Student: The target is a DinB-like domain-containing protein from a Heimdallarchaeota archaeon: MTEEIKKNAGITQNLQFLFGQLEETRGRLLNLLSKIPEEIIDKTPDDKSIESIATLLDHIAAVEWSWIFEDIDGEKMGEEWKYAFALRSWSEVKQRTGKSLSFYLDQLNKVRKQIITRITKMNQDDRERIVGQEKQKYTIEWILYHLNHHEAQHHGQISILNRLFNENS

The starting nanobody, numbered sequentially rather than by an antibody scheme, is: QVQLVESGGGLVQAGGSLRLSCAASGITFFRPVTGWYRQAPGKERELVAGIIHGRYYTYYADSVKGRFTISRDNAKNTVYLQMNSLKPEDTAVYYCAARGSEDSDPEYWGQGTQVTVSS

Where do they meet?

Tutor: On a mostly helical surface. Binder CDR1 lies by target W67, D71 and Y138, CDR2 by K82, F85 and W90, and CDR3 by R88 and the histidines H59, H150 and H154. All structures and outcomes here are computed, not measured.

Student: What about H53I/Y57F? In CDR2, H53 grazes target D71, while Y57 rests against target M77, K82 and F85.

Tutor: It is expected to reduce affinity. No reliable pose emerges, so contacts cannot explain why. The start remains our baseline, the best design so far.

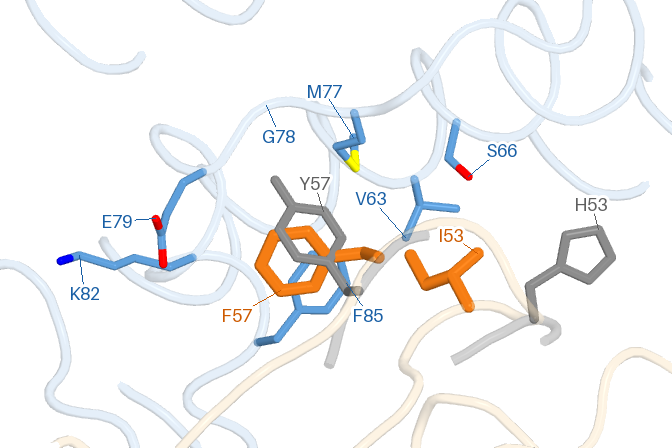
Y57F and H53I with target S66, M77, K82 and F85; old side chains are gray, new ones orange and target residues blue. Dashes in these pictures mark polar contacts in a single prediction; the text goes by what most predictions agree on, which may be fewer bonds.

Student: And V33I/Y57F/S104T? V33 in CDR1 meets target W90, Y57 is as before, and S104 in CDR3 brushes target R88.

Tutor: This mutant is predicted to boost binding and becomes the baseline. I33 stays on W90, perhaps filling the space better, F57 lies along target M77, G78, E79 and K82, and T104 makes no lasting contact. The binder's T58 backbone gains a hydrogen bond to target K82. Y57F appears in both mutants, so its partners evidently matter.

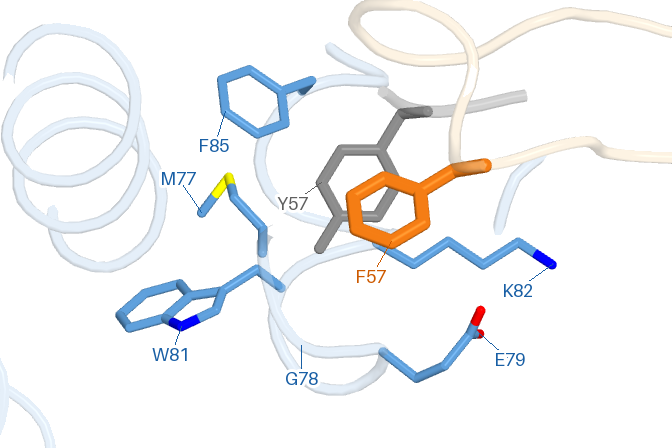
Y57F with target M77, G78, E79 and K82.

Student: Take R31Q/E102W. R31 hydrogen-bonds to target S66, leans on W67 and salt-bridges D71. E102 touches target V63 and hydrogen-bonds to W67.

Tutor: The pair is predicted to be severely damaging, and the pose is uncertain. Losing the salt bridge or forcing an indole into a polar spot could be responsible.

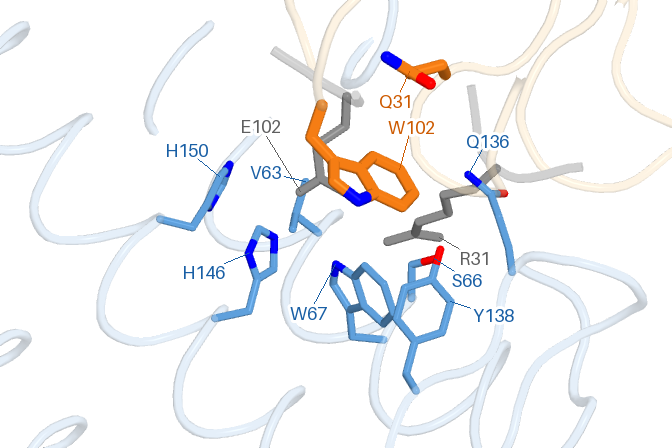
E102W and R31Q laid onto the earlier pose, with target V63, S66 and W67.

Student: How does F30I/G50K/F57Y fare? F30 skims target Q136, G50 skims target W90, and F57 lies on the target's M77 to K82 stretch.

Tutor: It is predicted to destabilize the complex greatly, leaving no trustworthy pose. Possibly lysine cannot fit where glycine sat beside W90.

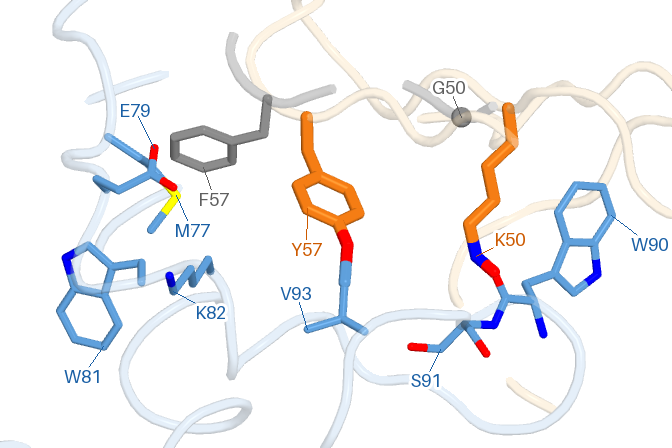
F57Y and G50K with target M77, K82 and W90.

Student: What of T34P/G50F/Y59F? T34 and G50 only just reach target W90, and Y59 contacts target V93.

Tutor: Binding is predicted to diminish sharply, again without a dependable pose. Both mutants that enlarge G50 suffer, suggesting little room there, though proline could also distort the strand.

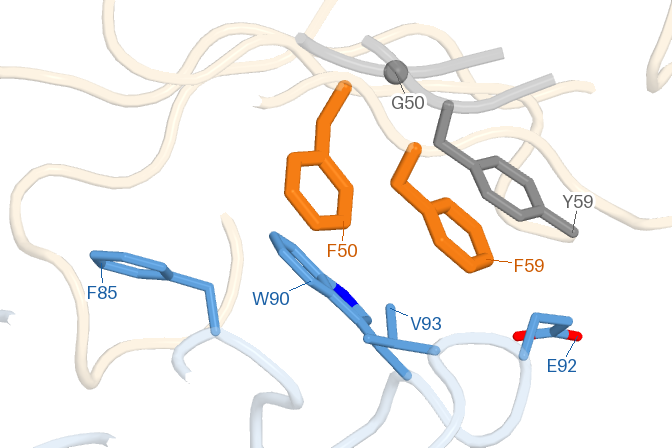
Y59F and G50F with target F85, W90 and V93.

Student: Consider F30Y/G54R. F30 hardly touches target Q136, and G54 has no steady partner.

Tutor: These edits are expected to enhance affinity, and both enter the baseline. Y30 nestles against target W67, G132 and Y138 and hydrogen-bonds to D71, while R54 salt-bridges that same aspartate. Two underused positions now complement an acid beside aromatic rings, which probably explains the gain, though neither edit is tested alone.

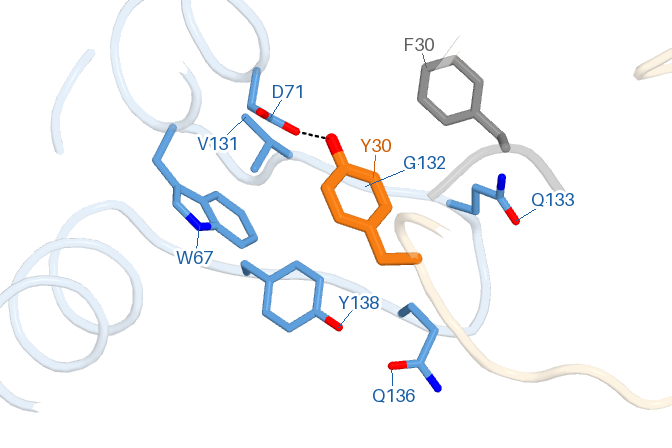
F30Y, with the old binder laid onto the new pose, near target W67, D71 and Y138.

Student: What happens with R55N/S101I/E102D? R55 and S101 have no stable contacts, while E102 now lies against target H59, F85 and L87.

Tutor: The mutant is predicted to diminish binding. The pose shifts, I101 meets target W67 and Y138, D102 hydrogen-bonds to W67 and H146, and N55 stays free. Binder Y30 loses W67, so the new contacts may come at the expense of existing ones.

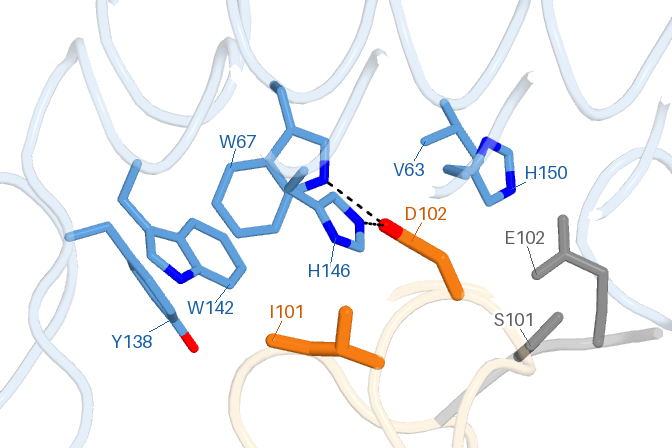
E102D and S101I, with the old binder laid onto the new pose, near target W67, Y138 and H146.

Student: And Y30V/F57I/D105S? Y30 holds target W67, D71 and Y138, F57 touches target K82 and F85, and D105 salt-bridges target R88.

Tutor: Affinity is expected to be greatly reduced. V30 reaches target Y138 and W142 but not D71, I57 meets E70, M77 and K82, and S105 scarcely reaches R88. Giving up both the tyrosine and a salt bridge is the likely cost.

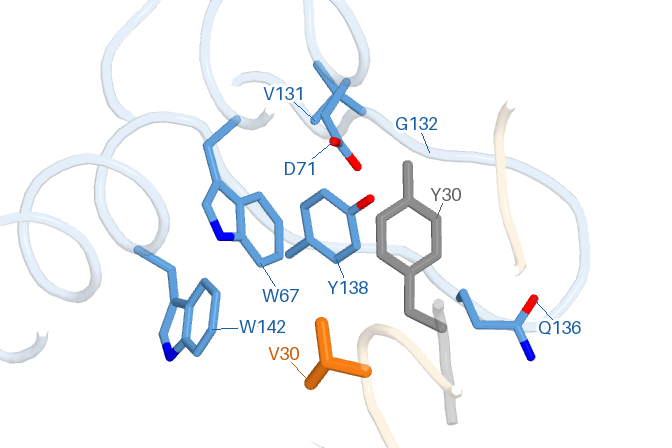
Y30V with target W67, D71, Y138 and W142.

Student: How about P32K/E102D? P32 has no regular partner, and E102 sits by target H59, F85 and L87.

Tutor: A large destabilization of the complex is predicted. K32 finds no partner, D102 hydrogen-bonds to target H154, and binder Y30 leaves target W67 and D71. Proline may help shape CDR1, or the shorter acid may misplace CDR3.

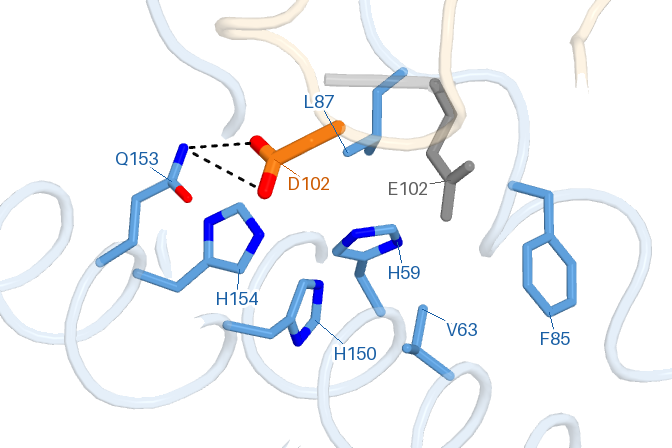
E102D with target H59, F85, L87 and H154.

Student: Take G35D/F57N/T58D. G35 grazes target W90, F57 covers target K82 and F85, and T58 bonds to K82 through its backbone.

Tutor: The set is predicted to be tolerated, with little change, so the baseline stands. D35 hydrogen-bonds to target W90 and N57 to E70, while D58 adds a salt bridge to K82. Binder I33 loses W90, so gains and losses may cancel. Position 57 apparently need not be aromatic.

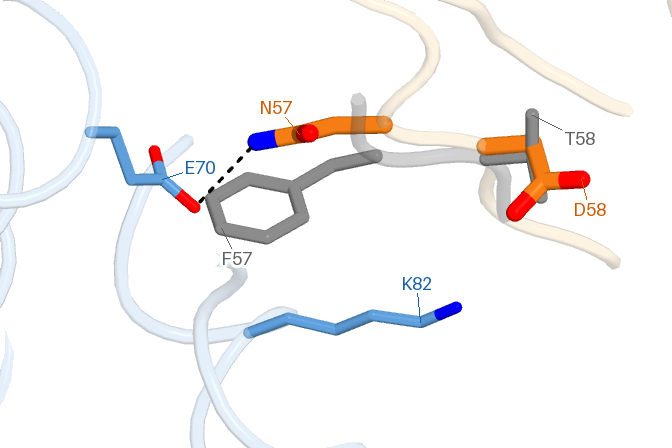
F57N and T58D, with the old binder laid onto the new pose, near target E70 and K82.

Student: What about H53T/F57E/E102D? H53 brushes target E70, F57 lies by target E79 and K82, and E102 by target H59 and F85.

Tutor: This one is predicted to be highly damaging. T53 has no steady contact, and E57 sits near the like-charged target E79. D102 hydrogen-bonds to target H59, W67, H146 and H150, but that may not offset the repulsion and binder T58's lost bond to K82.

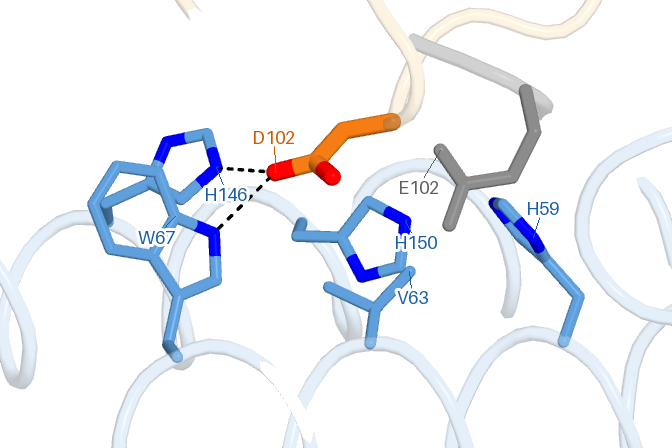
E102D, with the old binder laid onto the new pose, near target H59, W67, H146 and H150.

Student: And R55N/E102D by themselves? R55 is unengaged, and E102 touches target H59, F85 and L87.

Tutor: They are expected to reduce affinity. N55 remains free, and D102 only skims target H150 and Q153. Every mutant carrying E102D falls behind, with the aspartate making different contacts each time. I infer that glutamate's extra length matters, although the edit is never isolated.

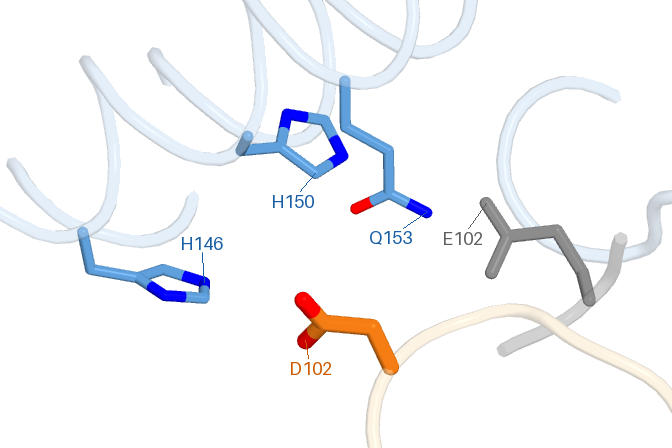
E102D, with the old binder laid onto the new pose, near target H146, H150 and Q153.

Student: Consider Y30F/I33M/I52V. Y30 hydrogen-bonds to target D71 beside W67, I33 rests on target W90, and I52 on target F85.

Tutor: Binding is predicted to diminish steeply. M33 touches target F85 and W90, V52 moves to W90, and F30 contacts only Q133. The hydroxyl may help seat ring 30 in this baseline, but the other edits could contribute.

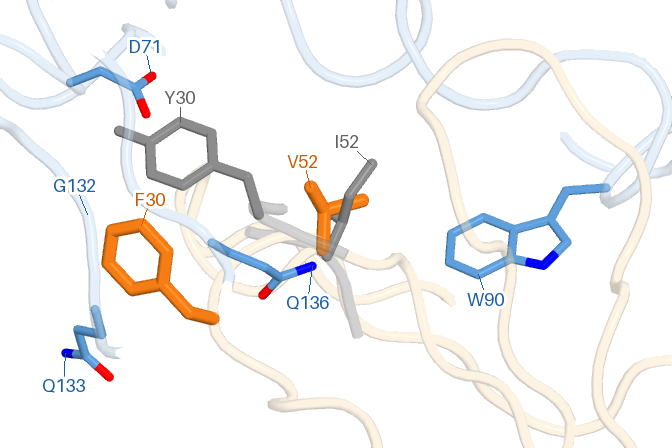
Y30F and I52V, with the old binder laid onto the new pose, near target D71, W90 and Q133.

Student: How does F57Y/Y59R/D103E do? F57 touches target K82 and F85. Y59 bonds to the K82 backbone and covers target A86, W90 and V93. D103 hydrogen-bonds to target H59 and H154.

Tutor: It is predicted to destabilize the complex severely, and no credible pose results. Arginine may suit that largely nonpolar patch poorly, and glutamate may overshoot the histidines.

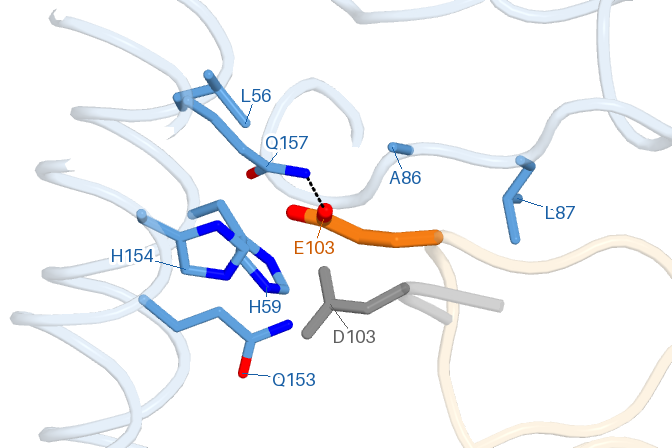
D103E with target H59, Q153 and H154.

Student: What of I51A/Y59E/P106F? I51 and P106 lightly touch target W90 and S89, respectively, and Y59 spans target K82, A86, W90 and V93.

Tutor: The mutant is predicted to be damaging. The pose shifts, A51 still grazes W90, and F106 has no lasting contact. E59 salt-bridges K82 and keeps V93 but leaves A86 and W90, so a charge pair seems a poor substitute for the ring.

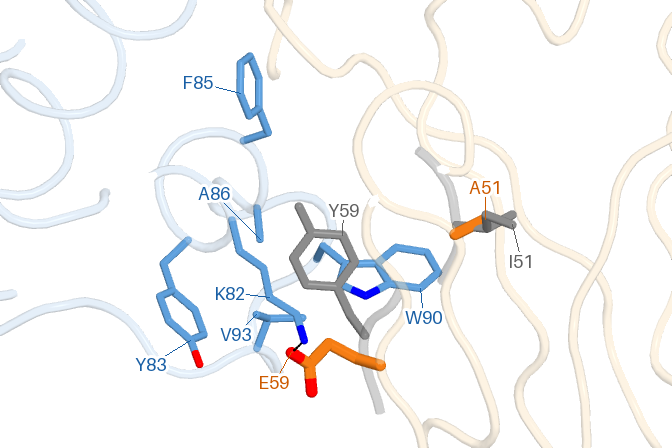
Y59E and I51A with target K82, A86, W90 and V93.

Student: And R31I/F57S/D105E? R31 engages target S66, W67 and D71, F57 touches target K82 and F85, and D105 pairs with target R88.

Tutor: A large reduction in affinity is expected. In a shifted pose, E105 keeps the salt bridge and S57 hydrogen-bonds to target E70. I31 loses steady contact, and binder Y30 lets go of W67 and D71, so a dislodged CDR1 is the likely cause.

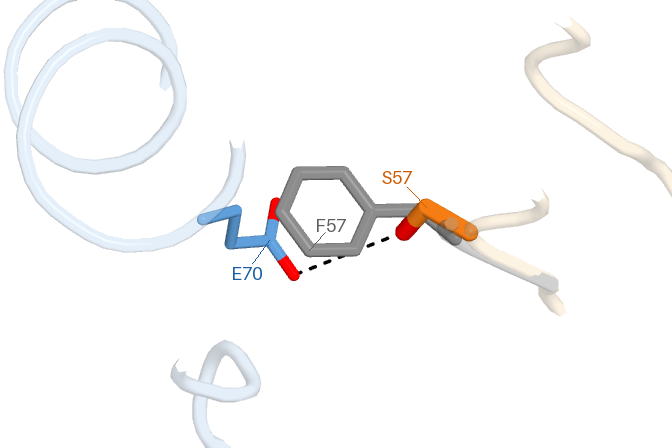
F57S, with the old binder laid onto the new pose, near target E70.

Student: Take R54Y/Y56F/D103S. R54 salt-bridges target D71, Y56 brushes target K76, and D103 bonds to target H59 and H154.

Tutor: These edits are predicted to diminish binding greatly. The pose shifts, with Y54 against target Q133 and Q136, F56 against K76, and S103 bonding to R88 and Q157. Two charged anchors are gone, which probably outweighs the replacements.

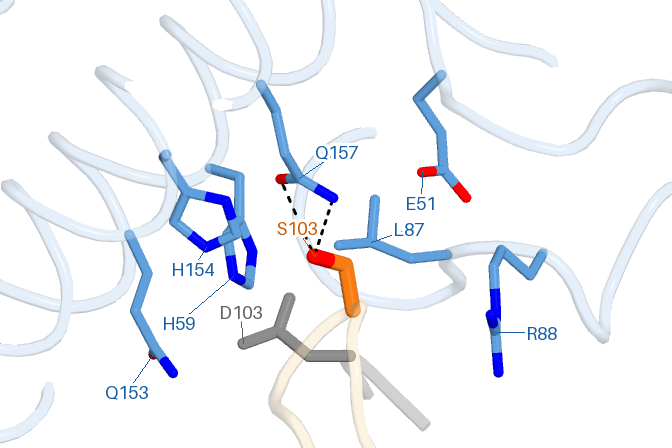
D103S with target H59, R88, H154 and Q157.

Student: What about R31N/Y56D/F57T? R31 holds target S66, W67 and D71, Y56 skims target K76, and F57 lies over target K82 and F85.

Tutor: This mutant is predicted to be advantageous and becomes the baseline. N31 keeps W67, while D56 and T57 only graze target Q133 and K82. The pose shifts, and binder Y30 trades D71 for target W142, H146 and a backbone bond to Y138. R54 now engages S66, W67 and D71, much as R31 did. Smaller side chains may permit this reseating, but no single edit can be credited.

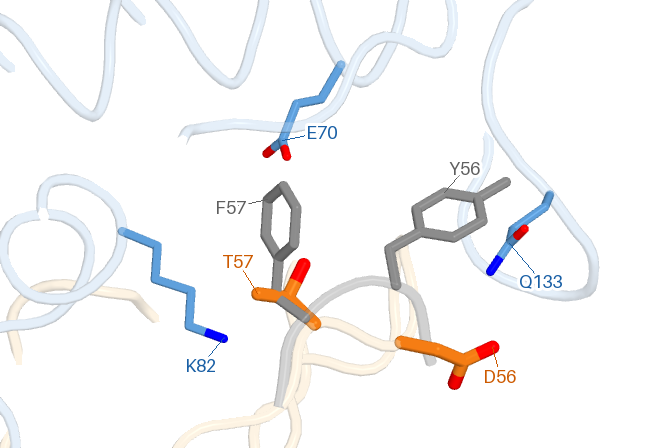
F57T and Y56D, with the old binder laid onto the new pose, near target E70, K82 and Q133.

Student: Which design is best overall?

Tutor: That one, carrying F30Y/R31N/V33I/G54R/Y56D/Y57T/S104T. It has a confident modelled interface and is expected to enhance affinity greatly over the start: QVQLVESGGGLVQAGGSLRLSCAASGITFYNPITGWYRQAPGKERELVAGIIHRRDTTYYADSVKGRFTISRDNAKNTVYLQMNSLKPEDTAVYYCAARGSEDTDPEYWGQGTQVTVSS

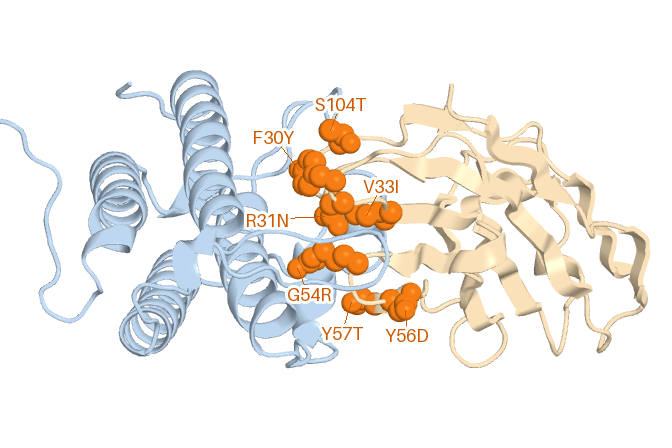
The final complex, target pale blue and binder pale orange, with side chains that differ from the start as orange spheres.

Student: So what does this target want?

Tutor: The predictions favor tyrosine at binder position 30 against target W67 and W142, and arginine at 54 for target D71. Around target F85, W90 and V93, they favor the nonpolar L47, I33 and I52, with the ring of Y59. In CDR3 they favor acids: glutamate at 102, aspartate at 103 for the target histidines, and an acid at 105 for target R88. Positions 31 and 57 can be small and polar in the right company.

They disfavor enlarging G50, shortening E102, charging position 59, or placing an acid at 57 near target E79. Since the edits come in groups, each preference is an inference.